# Side-chain swaps in a minibinder against TrkA

The target is the Trk system potassium uptake protein TrkA from Mycoplasmatota.

Target sequence: MKRADYCVIGIGRFGIKVASKLKELGCKVLILDKSKEKINLEAKRFDFAIHLDATDIMSLADVAINNFDTVILSVSSIEESIIIATNLRELKVKNIIARAKNDVHKRVLKTFGVKEAVIPEEIVGENVAMRVVHSINSEIISIDEDISLVRVYASSKDVVNKKLIDVDVRNKTKANIISITREYKSIYPITADTVILKNDLITAACNNADISKFLKLMSSDNS

Starting minibinder: MSFSELMKRLLRKIRKILDSGATDEEYDAVLKLMQIIIDEAGEEGVDTEDYREFHRDYTDIVREGKEAGKSSMKIFREVMERLVDKD

A model of the two together, with the target as the first chain:
């Protein structure tokens, strides 16, 4: 088992997606689950798959769980999650990332030394809300917690028929324009002398806090 | 393993970690999480006398402690004394 880089405990819907993505990224992954049926279904896809009950600390010791770079704890039961987290801590696992069911579960997991506890529904819900609020005349694609790609059609008199250097987008909005699409073709490279035309599709990297300011600069004509 | 034995096992593991200097907020989070675990067991169909007795006793200790204005650390210690260490 020392040849796997990561271990995923619990291969329900969240856990199997994590394990699958890690494998797609070229990582070696051990999957553990107490359901023999789930392990048998997935064994052909993963380098290592073991049927075991991770609430049994001796079973975790037998697979040398402390040798993995990171252990992902993704069981559905709160009770089992806490027991397994305490077992992992006792076995001196360095990096534990856990799925949490709610905020109370997350706080207790962090108290027990879990490096990161995530509630998947919060992350997805926040992303959906950002799309709803900002997508009237634009597309917003989250890159991470702080930064998004923003795509918006230029219509504001403050930017249309002006050079990028004269608009001064970066100082006004902190956004970095990546590309301009005009008549379905990209304008590249973009320079200080590039002129924005009406209905150009502007793609920019933008801090989430500055998205509204950027959108107003690009498309505001009487808002 | 009976429901109460599982809960006692969990609470002993929790106490070991909290004894290293947990805050009252951390004790409060643990008390809430234990209540969630106990309530969910009943919703999933656990309905033994052992379960019902533990559920009642745990809930009563926590409720009485909060009504008396005790800190969550004190309430947790009463849980350990009355439900876990009694045996």
């Amino acid at each position: 088992m020392k040849r796997a880089d990561y271990c995923v405990i619990g291969i329900g819907r969240f856990g199997i997606k994590v394990a699958s993505k890690l494998k797609e990224l070229g990582c070696k992954v051990l999957i553990l689950d107490k359901s023999k049926e789930k392990i048998n279904l997935e064994a052909k896809r993963f380098d290592f798959a073991i049927h075991l009950d991770a609430t049994d600390i001796m079973s975790l010791a037998d697979v040398a769980i402390n040798n993995f770079d990171t252990v992902i704890l993704s069981v559905s039961s709160i009770e089992e999650s806490i027991i397994i987290a305490t077992n992992l801590r006792e076995l001196k696992v360095k990096n534990i990332i856990a799925r949490a069911k709610n905020d109370v579960h997350k706080r207790v997991l962090k108290t027990f030394g879990v490096k990161e506890a995530v509630i998947p529904e919060e992350i997805v819900g926040e992303n959906v809300a950002m799309r709803v609020v900002h997508s009237i005349n634009s597309e917003i694609i989250s890159i991470d917690e702080d930064i998004s790609l923003v795509r918006v059609y230029a219509s504001s008199k403050d930017v249309v028929n002006k050079k990028l250097i004269d608009v001064d987008v970066r100082n006004k909005t902190k956004a970095n324009i990546i590309s301009i699409t005009r008549e379905y073709k990209s304008i590249y490279p973009i320079t200080a002398d590039t002129v924005i035309l009406k209905n150009d599709l502007i793609t920019a990297a933008c801090n989430n806090a500055d998205i509204s300011k950027f959108l107003k600069l690009m498309s505001s004509d009487n808002s | 393993m009976s429901f109460s034995e599982l809960m006692k096992r969990l609470l002993r593991k929790i106490r070991k970690i909290l004894d290293s200097g947990a805050t009252d907020e951390e004790y409060d989070a643990v008390l809430k999480l234990m209540q969630i675990i106990i309530d969910e067991a009943g919703e999933e169909g656990v309905d033994t006398e052992d379960y019902r007795e533990f559920h009642r006793d745990y809930t009563d200790i926590v409720r009485e402690g909060k009504e008396a204005g005790k800190s969550s650390m004190k309430i947790f210690r009463e849980v350990m004394e009355r439900l876990v260490d009694k045996d």

All structures and outcomes here are computed predictions, untested by experiment.

## I17G

Is predicted binding tighter or looser after I17G? Neither, really. On the binder's first helix, I17 rests against the target's R89 and F112, which glycine only grazes. The contacts do not explain why that loss costs so little. The starting design remains the template, the best design so far, on which each swap is made.

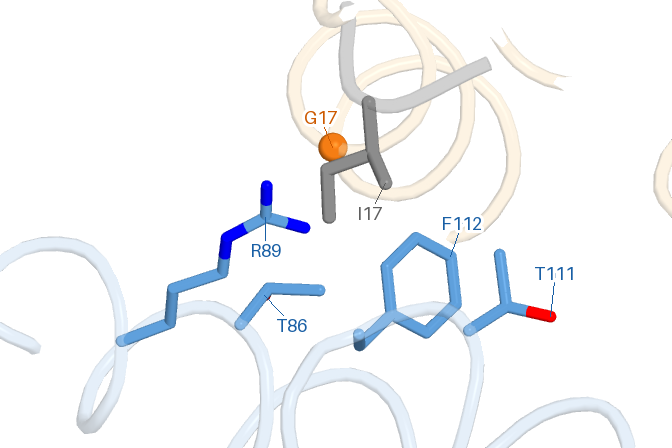
I17G near target R89 and F112, with the old side chain gray, the new residue orange and target residues blue. Throughout, dashed lines are the polar contacts of just the one model drawn; the text goes by what most predictions agree on, which may be fewer bonds.

## I17L

Would I17L help or hurt the modelled interaction? Hurt. Isoleucine's packing against target R89 and F112 gives way to an uncertain binding arrangement. Since glycine is tolerated, leucine's different branching may create an awkward fit. The template keeps I17.

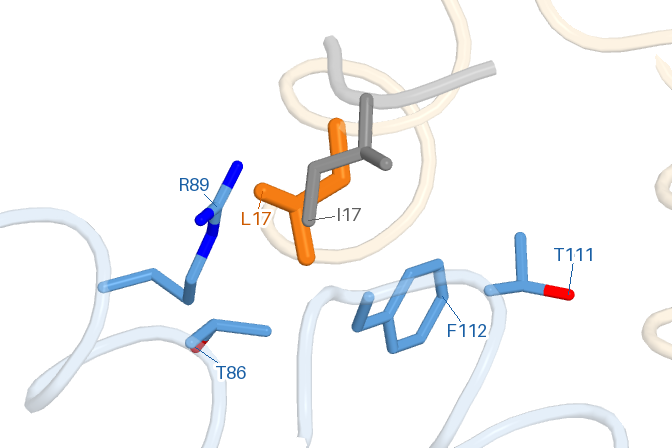
I17L beside target T86, R89, T111 and F112.

## E26K

Does E26K improve predicted recognition of the target? No, recognition worsens. E26, on the binder's second helix, lies against target T111, while the lysine design cannot be placed reliably. A positive charge may suit this spot poorly, and E26 stays.

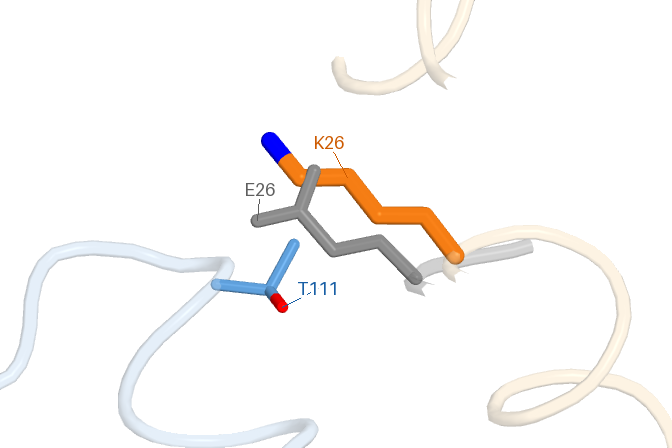
E26K next to target T111.

## K13L

True or false: K13L weakens predicted binding? True, it becomes weaker. In the first helix, K13 leans on target T86 and hydrogen bonds to target N87. Leucine's side chain cannot make that bond, a plausible cost, though its own contacts are unresolved. The swap is dropped.

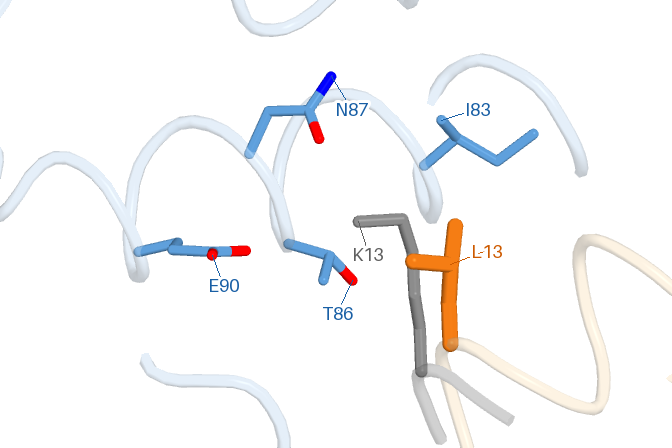
K13L among target I83, T86, N87 and E90.

## L18R

Tighter or looser binding in the model after L18R? Looser. The first helix's L18 only brushes target T111, and the arginine design has no dependable placement, so the contacts leave this result unexplained. L18 stays.

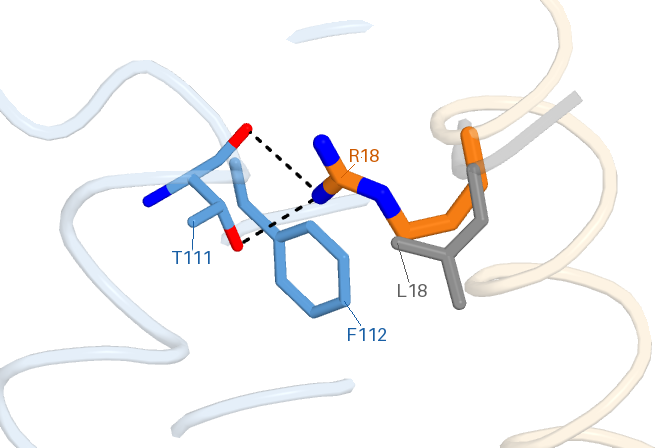
L18R near target T111 and F112.

## I36T

Would I36T be expected to help or hurt the interaction? Hurt. I36, in the second helix, makes glancing contact with target I78 and N102. Threonine's position is uncertain, but a smaller, more polar residue may thin the interface's hydrophobic edge. The template is unchanged.

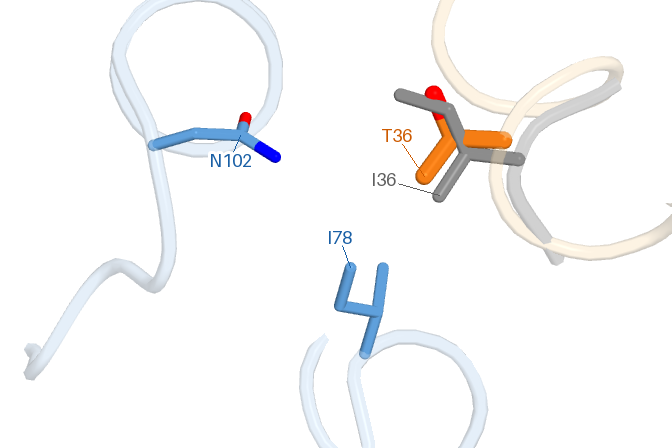
I36T with target I78 and N102.

## I17V

Does I17V confer better computed recognition? Yes, recognition improves. Valine preserves the first helix's packing against target R89 and F112. It branches like isoleucine but is a carbon smaller, so it may ease crowding while keeping contact that glycine gives up. This design becomes the template.

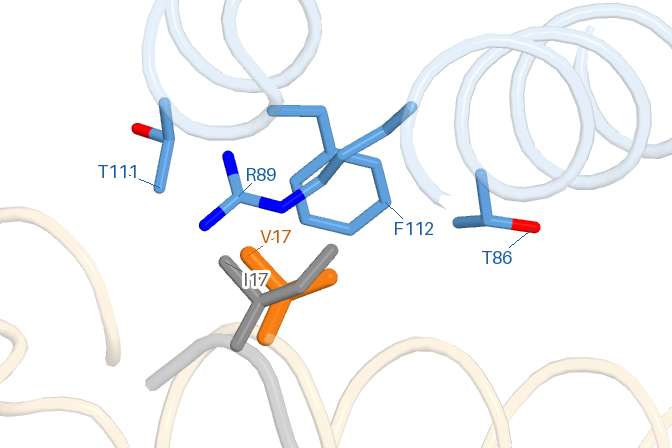
I17V beside target T86, R89, T111 and F112.

## L33E

True or false: L33E makes a weaker binder in the prediction? True, far weaker. From the second helix, L33 nestles among target I78, I82, V104, H105 and V108. The glutamate design finds no convincing fit, probably because burying a charge in this largely hydrophobic pocket is costly. L33 stays.

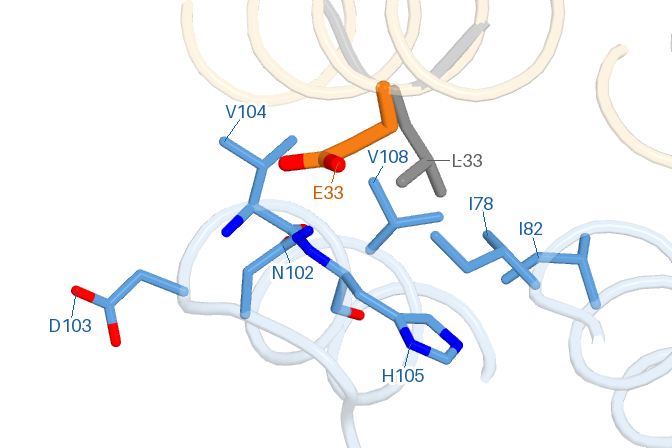
L33E, overlaid on the template's pose, among target I78, I82, V104, H105 and V108.

## K13Y

Is modelled binding tighter or looser after K13Y? Looser. In the current template, the first helix's K13 lies against target I83; where tyrosine would sit is unclear. With leucine also faring worse, this position seems to prefer lysine's flexibility or charge. The swap is set aside.

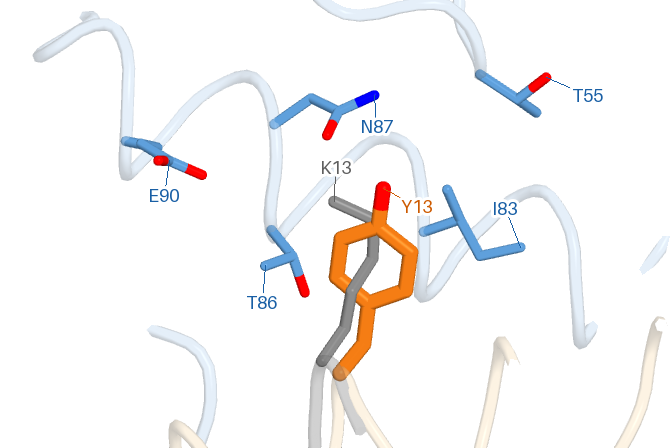
K13Y near target I83, T86, N87 and E90.

## E26R

Would E26R help or hurt predicted binding? Hurt, badly. Glutamate on the second helix meets target T111, whereas arginine leaves the complex poorly defined. Both positive replacements fare worse, which suggests that charge matters, although E26 shows no salt bridge to the target. The template retains glutamate.

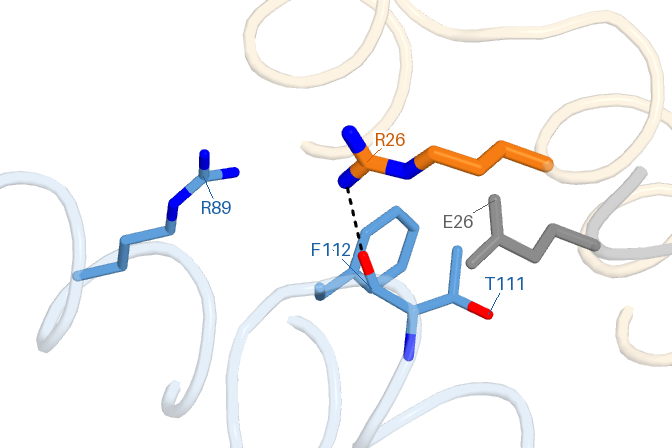
E26R with target R89, T111 and F112.

## I37L

Does I37L improve recognition in the model? No, recognition worsens. The second helix's I37 presses against target I78 and E79, and no trustworthy contacts emerge for leucine. The two side chains are the same size, so branching probably makes the difference. I37 stays.

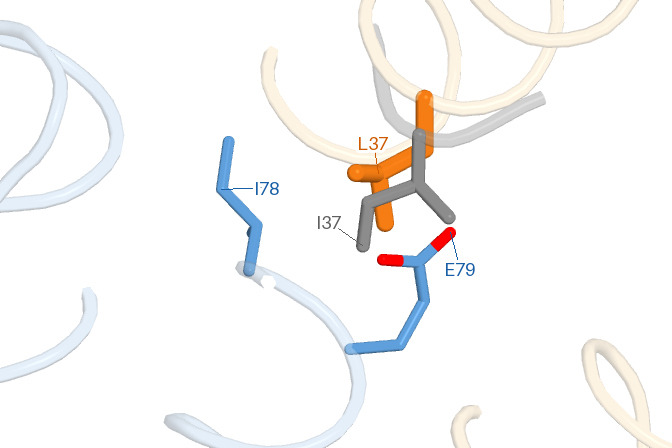
I37L beside target I78 and E79.

## E40V

True or false: E40V is predicted to weaken binding? True, and by a wide margin. E40, on the second helix, forms a salt bridge with target K101. Valine has no charge to offer, which may explain why this design lacks a settled orientation. It is not carried forward.

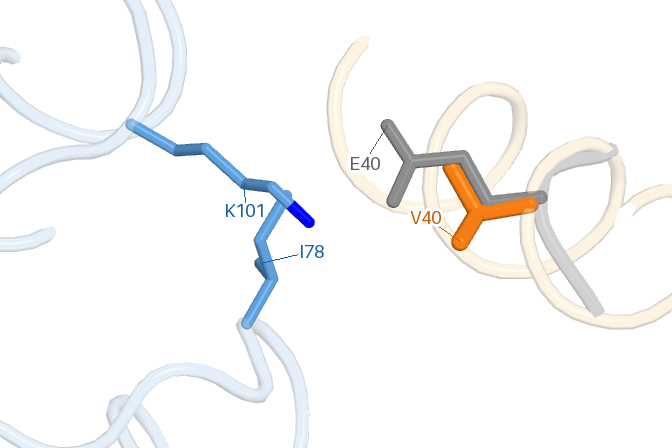
E40V, superimposed on the template's pose, near target I78 and K101.

## L33F

Is tighter or looser binding expected after L33F? Much looser. Leucine on the second helix fits the pocket lined by target I78, I82, V104, H105 and V108, but phenylalanine cannot be positioned with confidence. Its ring is presumably too bulky or rigid, so hydrophobicity alone seems insufficient. The template keeps L33.

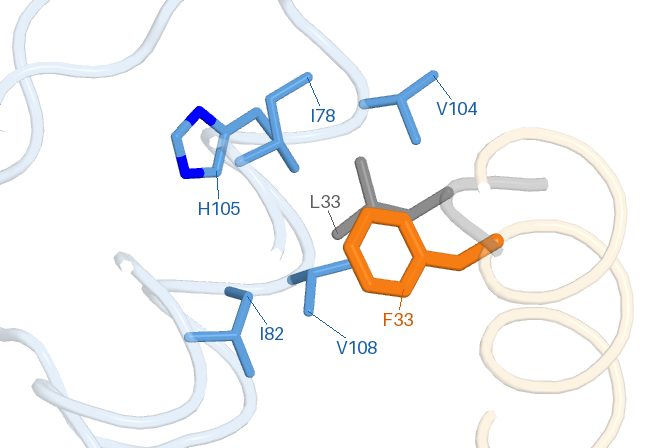
L33F among target I78, I82, V104, H105 and V108.

## R9F

Would R9F help or hurt the computed interaction? Help, greatly. In the template's first helix, R9 only skims target T55 and I83. Phenylalanine settles against I83, while binder K13 loses its contact with that residue. An aromatic ring probably covers this hydrophobic side chain better than a charged one does. The new template carries F9 and V17.

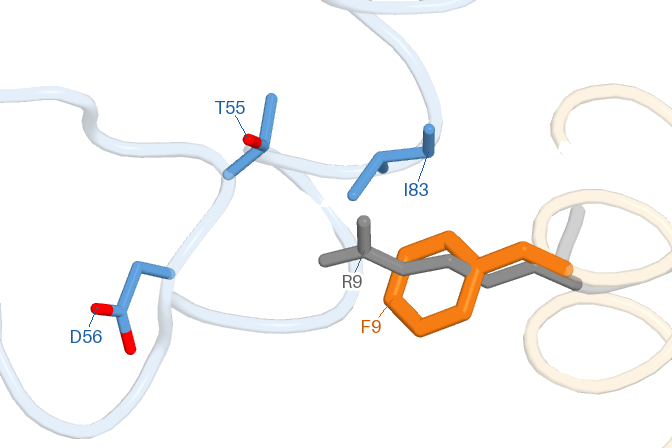
R9F near target T55, D56 and I83.

## A29K

Does A29K bring better predicted recognition? No, recognition worsens sharply. On the second helix, A29 lies just within reach of target V104, R107 and V108. Lysine's contacts are undetermined, but its long, positive side chain could crowd the interface and repel R107. Alanine stays.

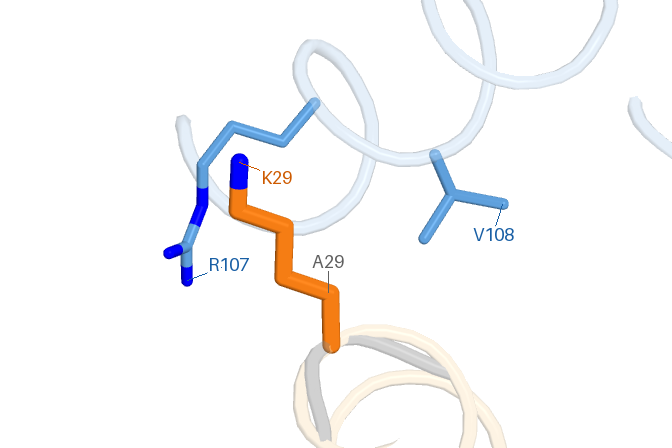
A29K, laid over the template's pose, beside target R107 and V108.

## L6R

True or false: L6R weakens modelled binding? False, it becomes far stronger. Early in the first helix, L6 hardly reaches target E79 and I83, whereas arginine forms a salt bridge with E79. Binder M7 also takes over from L10 in packing against E79, and binder K16 gains a salt bridge with target E90. The new charge pairs probably contribute to the gain, and the swap is kept.

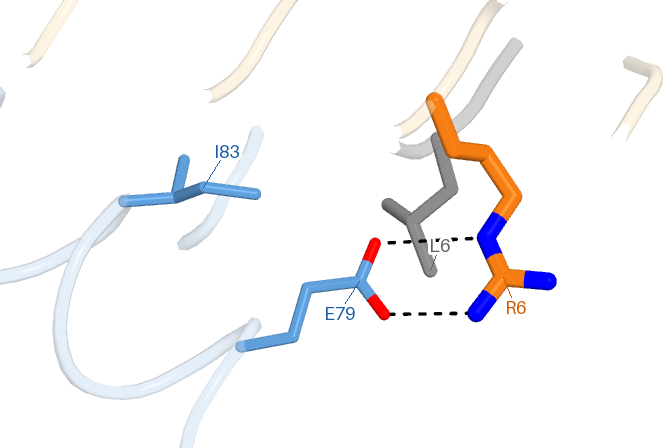
L6R with target E79 and I83.

## L6R, R9F and I17V together

Which design comes out best? The one carrying L6R, R9F and I17V, which is predicted to bind far better than the starting design, with a confidently modelled interface.

Final sequence: MSFSERMKFLLRKIRKVLDSGATDEEYDAVLKLMQIIIDEAGEEGVDTEDYREFHRDYTDIVREGKEAGKSSMKIFREVMERLVDKD

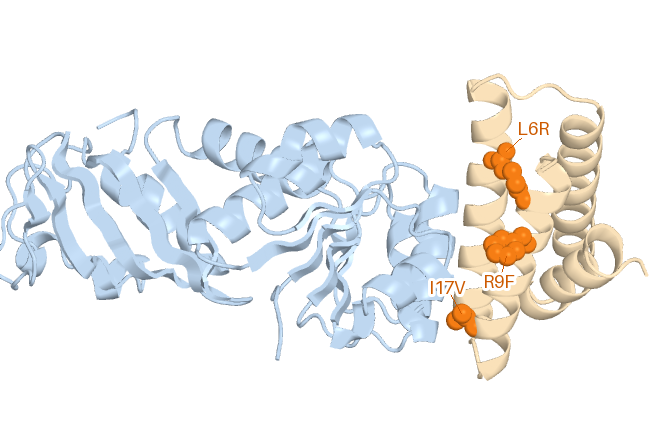
The whole final complex, with the target pale blue, the binder pale orange and the side chains from L6R, R9F and I17V as orange spheres.

## What does this target want from a binder?

The predictions favor a closely fitted hydrophobic center. On the binder's second helix, that means L33 in the pocket between target I78, I82, V104, H105 and V108, supported by isoleucines at 36 and 37. On the first helix, they favor an aromatic F9 against target I83 and a compact V17 against target R89 and F112. Binder L10, I14 and V30 add packing, though no swap tests them.

Around this center, the predictions favor well-placed charges: binder R6 pairs with target E79, and binder K13 and K16 with target E90, while K13 also hydrogen bonds to target N87. Glutamate is preferred at binder positions 26 and 40, although E40's salt bridge to target K101 is not among the final contacts.

The predictions disfavor glutamate or a bulky ring at binder position 33, positive charge at 18, 26 or 29, hydrophobic replacements at 13 or 40, and threonine at 36. Even isoleucine to leucine, at 17 or 37, lowers predicted binding, so side-chain shape deserves as much attention as polarity.